Student: The target is a CHAD domain-containing protein from Streptomyces: MNELAGIADRLPLSTQIHPEPRSGTGEDLEDAIRDLTRRFTYLAYTVATRDRQAQRYPHRYTPQLREGTAALARAATPTGRALAALGEAVTAAGRLHHLTHSPPGTGYTGDLQHTRTVLADHITQARTQLFAAARQLRADAHRLLATQTPPAPAALTTRPVAAAPSSPRGRSR

The starting minibinder is: GEDVDEIVALAADLMREHPEEAALFAGLTPDELRELAEAVGDPGVLREIKDALREELDSGSKDPVDFGELMDDVLDRLFEAAD

The predicted pose of the binder on its target:
Amino acid sequence: MNELAGIADRLPLSTQIHPEPRSGTGEDLEDAIRDLTRRFTYLAYTVATRDRQAQRYPHRYTPQLREGTAALARAATPTGRALAALGEAVTAAGRLHHLTHSPPGTGYTGDLQHTRTVLADHITQARTQLFAAARQLRADAHRLLATQTPPAPAALTTRPVAAAPSSPRGRSR
Amino acid sequence: GEDVDEIVALAADLMREHPEEAALFAGLTPDELRELAEAVGDPGVLREIKDALREELDSGSKDPVDFGELMDDVLDRLFEAAD
Repeated sequence: MNELAGIADRLPLSTQIHPEPRSGTGEDLEDAIRDLTRRFTYLAYTVATRDRQAQRYPHRYTPQLREGTAALARAATPTGRALAALGEAVTAAGRLHHLTHSPPGTGYTGDLQHTRTVLADHITQARTQLFAAARQLRADAHRLLATQTPPAPAALTTRPVAAAPSSPRGRSR
Repeated sequence: GEDVDEIVALAADLMREHPEEAALFAGLTPDELRELAEAVGDPGVLREIKDALREELDSGSKDPVDFGELMDDVLDRLFEAAD
């Protein structure tokens, strides 16, 4: 959960995209795509695995397990959208590299600035999707904790949720 | 038995390291895990599960995907063996 917000936090803000390509920006995209691919793959295959478990062991597949599976499935869409946006960012980064390393007169200043804007827009879209997914998963997890046991443990579990230090807000990651 | 007690203790430690992911596994509590493990008749399956949990805890991994993949595998083994 906080890992999706952590991935978003490591992506450069639009104000941090340097006019000259730097290894830091390219490295941040590579790290984010690798981590996000792993997270998306987990979400997708876990849903499929649990569907098989529900068919094979219907008496063991409780409403709580079903709700957990649904929560993971809901996160797959924005995670996939973020990965698609980062794929577009890679395309823009490659074009930016070409424009800045081409012989003089082969690129226009407008093309360079437009390509930087496109890159920044895709990164911003990916960040937005990841923060939304992280908030949704956290909310779903806390809701499930609150319903896990009908007596006091479920109520006790919900008490610390709003103050939990695991929130990605205010962290550098 | 002894393996059941250790499985529950190891899983509880891992769940404390990954509380939100533990909740998404449908809020599987240590008590529910114990009930599943006690229904397993094959001591070899229990030993394999214990060893897998110990290996993950000893790895020191903070990656919630590693936790999630392990718990999916553990649940699948427990469901199969308890039936």

Tutor: Every structure and binding outcome here comes from computation rather than measurement.

Student: The first trial is M15F+P19R+A39E, at binder positions in helices 1, 2 and 3 with no steady target contact. Is binding better afterward?

Tutor: Predicted better, yes, so this becomes the template, the design that further edits build on. The pose shifts, Arg19 rests against target Leu145, and Glu39 forms a salt bridge with target Arg60, while Phe15 makes no lasting contact. Either new contact could help.

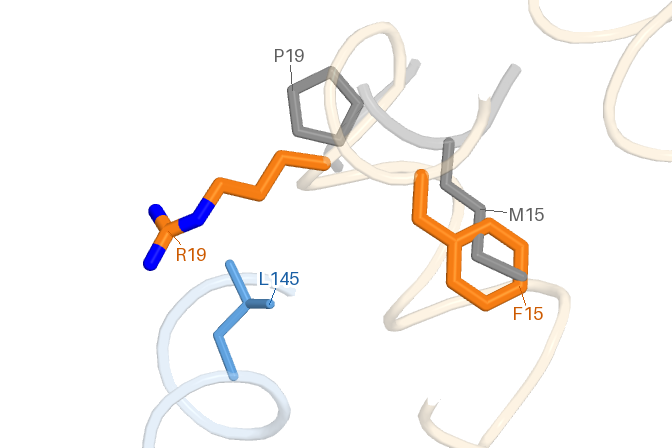
P19R and M15F with target Leu145; old side chains are gray, new ones orange and target residues blue. In every panel, a dashed line is a polar contact in that particular model; a bond that most other predictions lack is treated as absent in the text.

Student: Binder Glu20, in helix 2, contacts target Met1, Arg138, Ala141 and His142; Glu69, in helix 5, meets target Tyr42. Is E20S+E69L positive, negative or null for affinity?

Tutor: Negative, by prediction. Leu69 touches target Tyr42 and Tyr45, but Ser20 only grazes Ala141 and Leu145. Losing the salt bridge to Arg138 and hydrogen bond to His142 may be the cost.

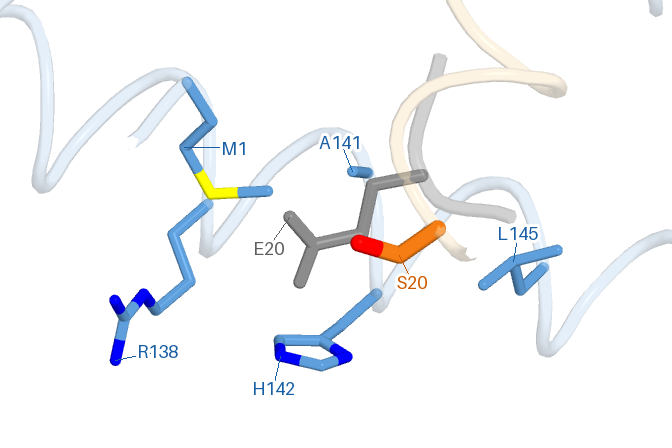
E20S with target Met1, Arg138, Ala141, His142 and Leu145.

Student: Binder Arg19 leans on target Leu145, and Glu80, in helix 5, brushes target Tyr57. Should R19I+E80N go into affinity maturation?

Tutor: No; it seems to undermine predicted binding severely, leaving no reliable pose. Those modest contacts don't explain so large a drop.

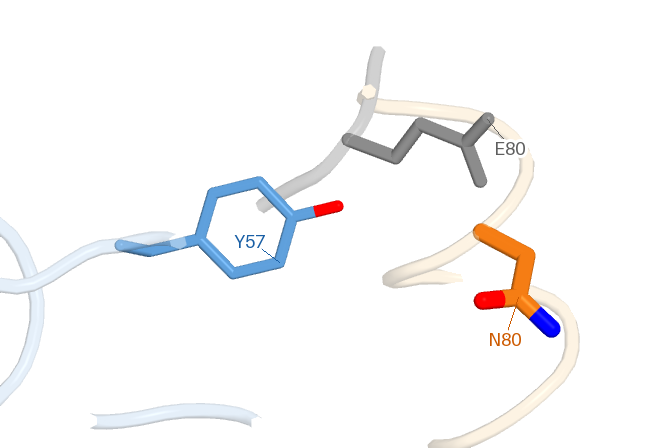
E80N overlaid on the earlier pose, with target Tyr57.

Student: Binder Phe25, in helix 2, lies against target Tyr42 and Leu72, with a backbone hydrogen bond to Arg50. Is binding better after F25L?

Tutor: Not better; predicted about the same, so the template stays. Leucine keeps those contacts, suggesting the ring is dispensable.

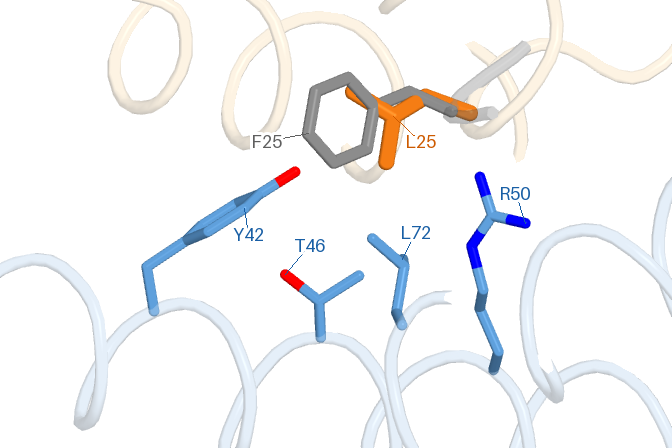
F25L with target Tyr42, Thr46, Arg50 and Leu72.

Student: How do you rate F25A, which shortens that same side chain to a methyl group?

Tutor: Strongly negative, with no dependable complex predicted. This template may need more bulk against target Tyr42 and Leu72.

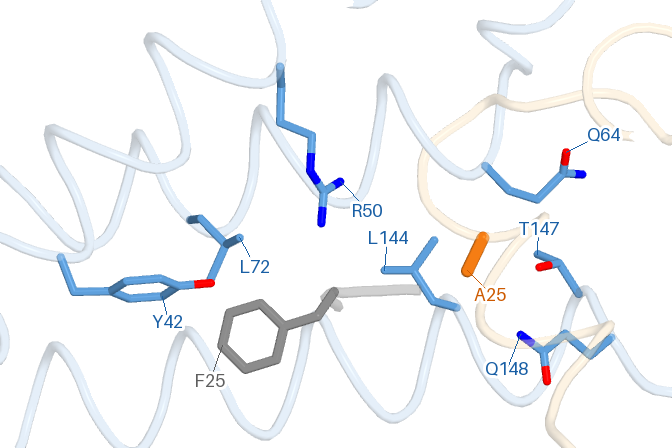
F25A overlaid on the earlier pose, with target residues including Tyr42, Arg50 and Leu72.

Student: Binder Leu36, in helix 3, touches target Arg60. Asp72, in helix 5, bonds with target Tyr42, Thr46 and Arg50, and terminal Asp83 meets target Tyr57 and His59. Should L36Y+D72Y+D83Y go forward?

Tutor: No; modelled binding weakens. All three tyrosines find contacts, Tyr72 spreading over target Tyr42, Tyr45, Thr46, Thr49 and Arg50. That packing may not repay the aspartates' lost hydrogen bonds and salt bridge.

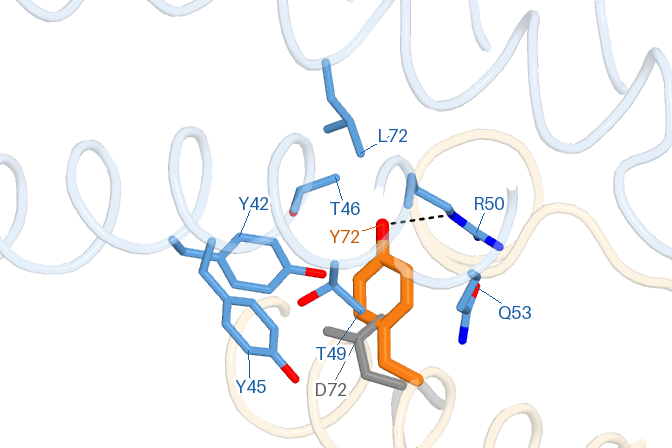
D72Y near target Tyr42, Tyr45, Thr46 and Arg50, with the old binder overlaid on the new pose.

Student: Binder Leu36 and Glu39 both engage target Arg60. Is binding better after L36A+E39R?

Tutor: It's predicted far worse, with no trustworthy placement. Removing packing while setting a positive charge beside Arg60 is a plausible cause, though the two effects can't be separated.

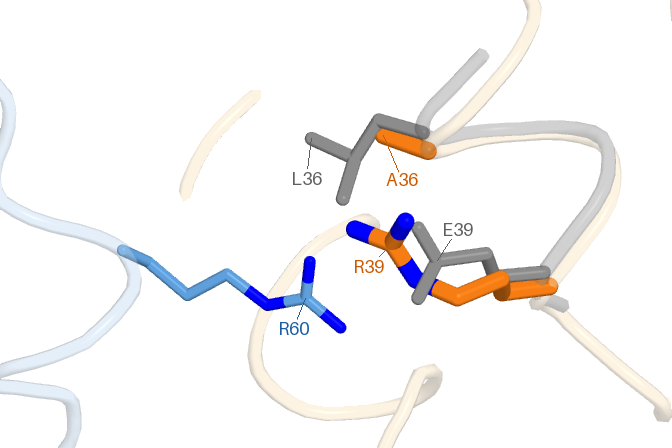
L36A+E39R overlaid on the earlier pose, with target Arg60.

Student: Rate F25E, which puts a carboxylate where the binder's ring meets target Tyr42 and Leu72.

Tutor: Most likely very negative; the prediction settles on no convincing pose. A charge is probably costly against that largely nonpolar patch.

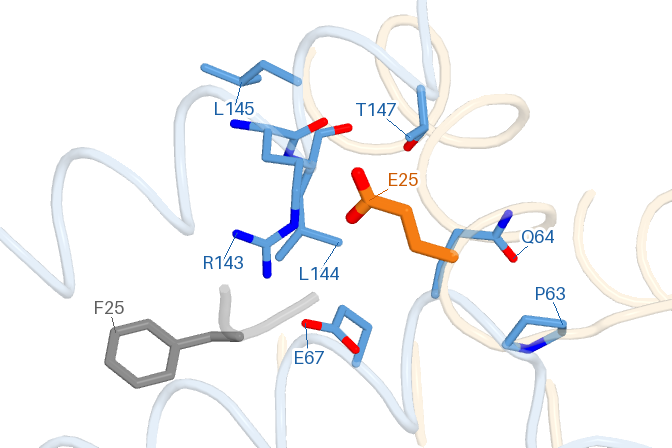
F25E overlaid on the earlier pose, with target residues including Gln64, Glu67 and Leu144.

Student: In binder helix 5, Asp66 pairs with target Arg38, while Gly68 makes a backbone hydrogen bond to target Tyr42, which Glu69 also touches. Should D66W+G68I+E69N advance?

Tutor: No; it's expected to reduce binding. Trp66 finds no steady partner, Ile68 skims target Thr46, and Asn69 contacts target Tyr45 and hydrogen-bonds to Thr46. These apparently don't replace the lost salt bridge and backbone bond.

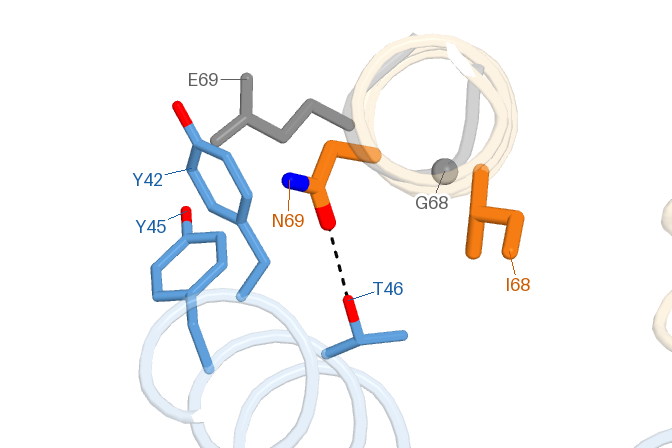
G68I and E69N with target Tyr42, Tyr45 and Thr46.

Student: Binder Leu28, in a loop, just reaches target Gln148. Is binding better after L28A?

Tutor: Not better; essentially unchanged in the prediction, so Leu28 stays. Ala28 only brushes target Leu65, which suggests a peripheral position.

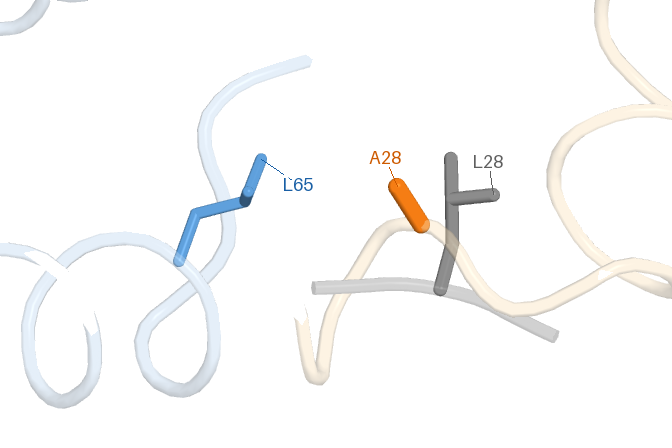
L28A with target Leu65.

Student: How does R19Y+F25H rate, given that Arg19 meets target Leu145, and Phe25 meets target Tyr42, Leu72 and Arg50?

Tutor: Null for predicted affinity, so neither is kept. Tyr19 still covers Leu145; His25 hydrogen-bonds to Tyr42 and retains the backbone bond to Arg50. Binder Gly68 and Asp72 lose their bonds to Tyr42, perhaps making an even trade.

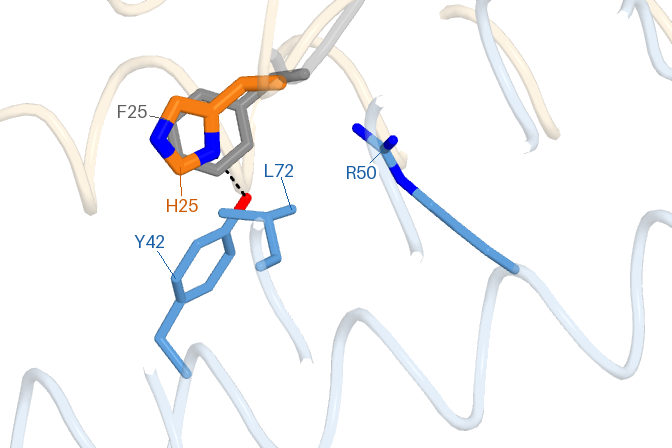
F25H with target Tyr42, Arg50 and Leu72.

Student: Should F25L+D72N go into maturation? It changes that same ring along with binder Asp72, which hydrogen-bonds to target Tyr42 and Thr46 and pairs with Arg50.

Tutor: Yes; it seems to boost computed binding and becomes the template. Asn72 sits against target Tyr45 and hydrogen-bonds to Thr46 and Arg50, while Leu25 keeps only its backbone bond. Binder Glu21 and Asp76 gain hydrogen bonds to target Tyr42 and Gln53, respectively. Since F25L alone is neutral, D72N likely supplies the gain, perhaps because an amide is easier to bury than a charge.

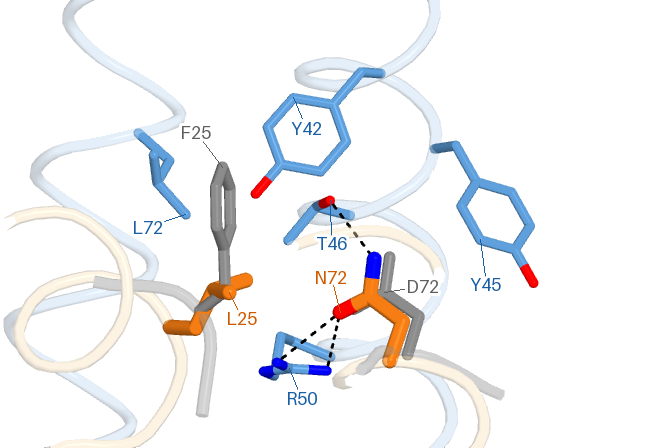
F25L+D72N with target Tyr42, Tyr45, Thr46, Arg50 and Leu72.

Student: Binder Leu25 now has just that backbone bond to target Arg50. Is binding better after L25A?

Tutor: Predicted better, yes, and this is the new template. Ala25 keeps the bond, so contacts don't explain the gain. This design differs from the poorly rated F25A variant only by Asn72, which apparently makes bulk at position 25 unnecessary.

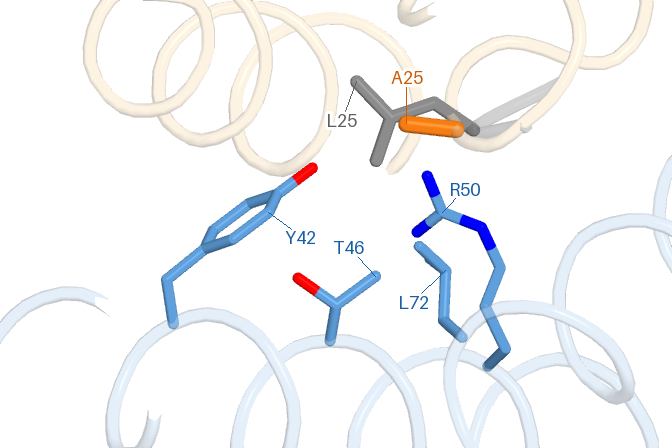
L25A with target Tyr42, Thr46, Arg50 and Leu72.

Student: Binder Arg19 still touches target Leu145, and Asn72 bonds to target Thr46 and Arg50. Rate R19P+N72D.

Tutor: Negative, as modelled. Pro19 hardly reaches Leu145, while Asp72 keeps the Thr46 bond and regains the Arg50 salt bridge. That fits a preference for asparagine, although proline may contribute to the loss.

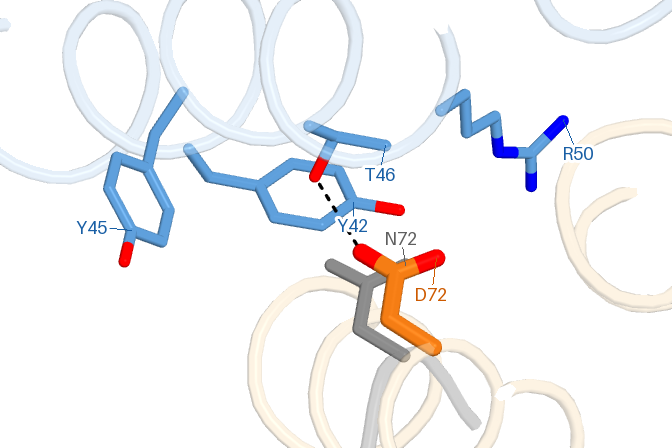
N72D with target Tyr42, Tyr45, Thr46 and Arg50.

Student: Binder loop residue Thr29 rests on target Gln148, and Glu69 on target Tyr42. Should T29D+E69N go forward?

Tutor: Optional; predicted binding seems unaffected, and the template stays. Asp29 has no stable contact, and Asn69 only grazes target Tyr42 and Tyr45, so the original contacts probably matter little.

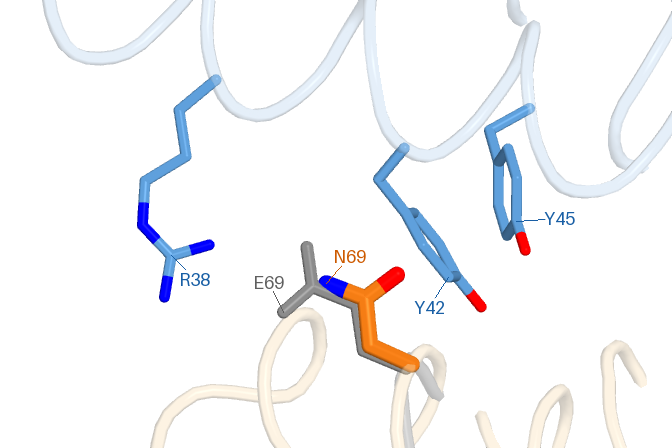
E69N with target Arg38, Tyr42 and Tyr45.

Student: Binder Leu24, in helix 2, nestles among target Leu72, Leu137, Asp140 and Ala141. Is binding better after L24K?

Tutor: No, it's predicted much worse, without a credible pose. Lysine's charge probably can't be accommodated in that mostly hydrophobic site.

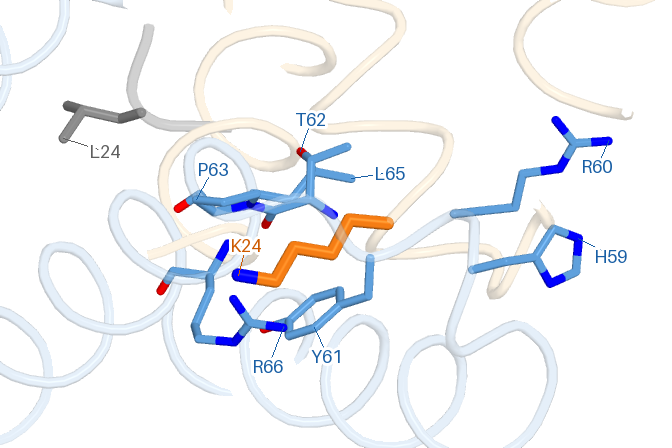
L24K overlaid on the earlier pose, with target residues including Arg60, Thr62 and Leu65.

Student: Which design is best overall?

Tutor: The one carrying M15F+P19R+F25A+A39E+D72N, predicted to bind far better than the start: GEDVDEIVALAADLFREHREEAALAAGLTPDELRELAEEVGDPGVLREIKDALREELDSGSKDPVDFGELMNDVLDRLFEAAD

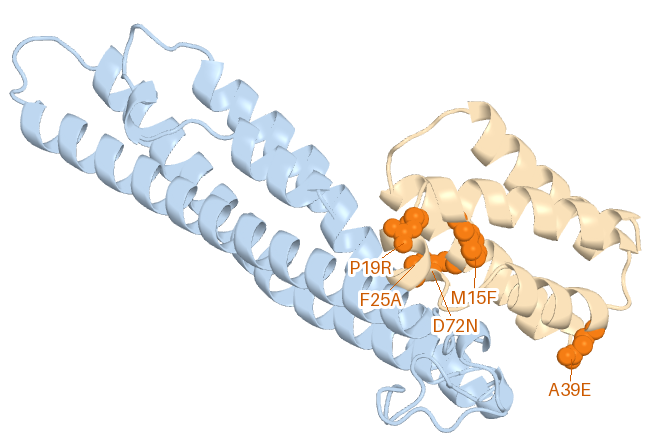
The final complex, with the target pale blue, the binder pale orange and side chains that differ from the start as orange spheres.

Student: What does this target want from a binder?

Tutor: In helix 2, the predictions favor hydrophobic Leu24 against target Leu72 and Leu137, and probably acidic Glu20 beside target Arg138 and His142. In helix 5, they favor neutral Asn72 bonding to target Thr46 and Arg50; with it present, a small alanine suits binder position 25.

Less directly, they favor acids facing the target's other arginines: binder Glu39, alongside Leu36, at Arg60, and binder Asp66 at Arg38. Binder Asp63, Val65 and Phe79 add charge pairing and packing, though no trial tests them.

They disfavor lysine at binder position 24 and, alongside Asp72, glutamate or alanine at 25. They also disfavor combinations that set a positive charge beside target Arg60 or trade salt bridges for aromatic bulk.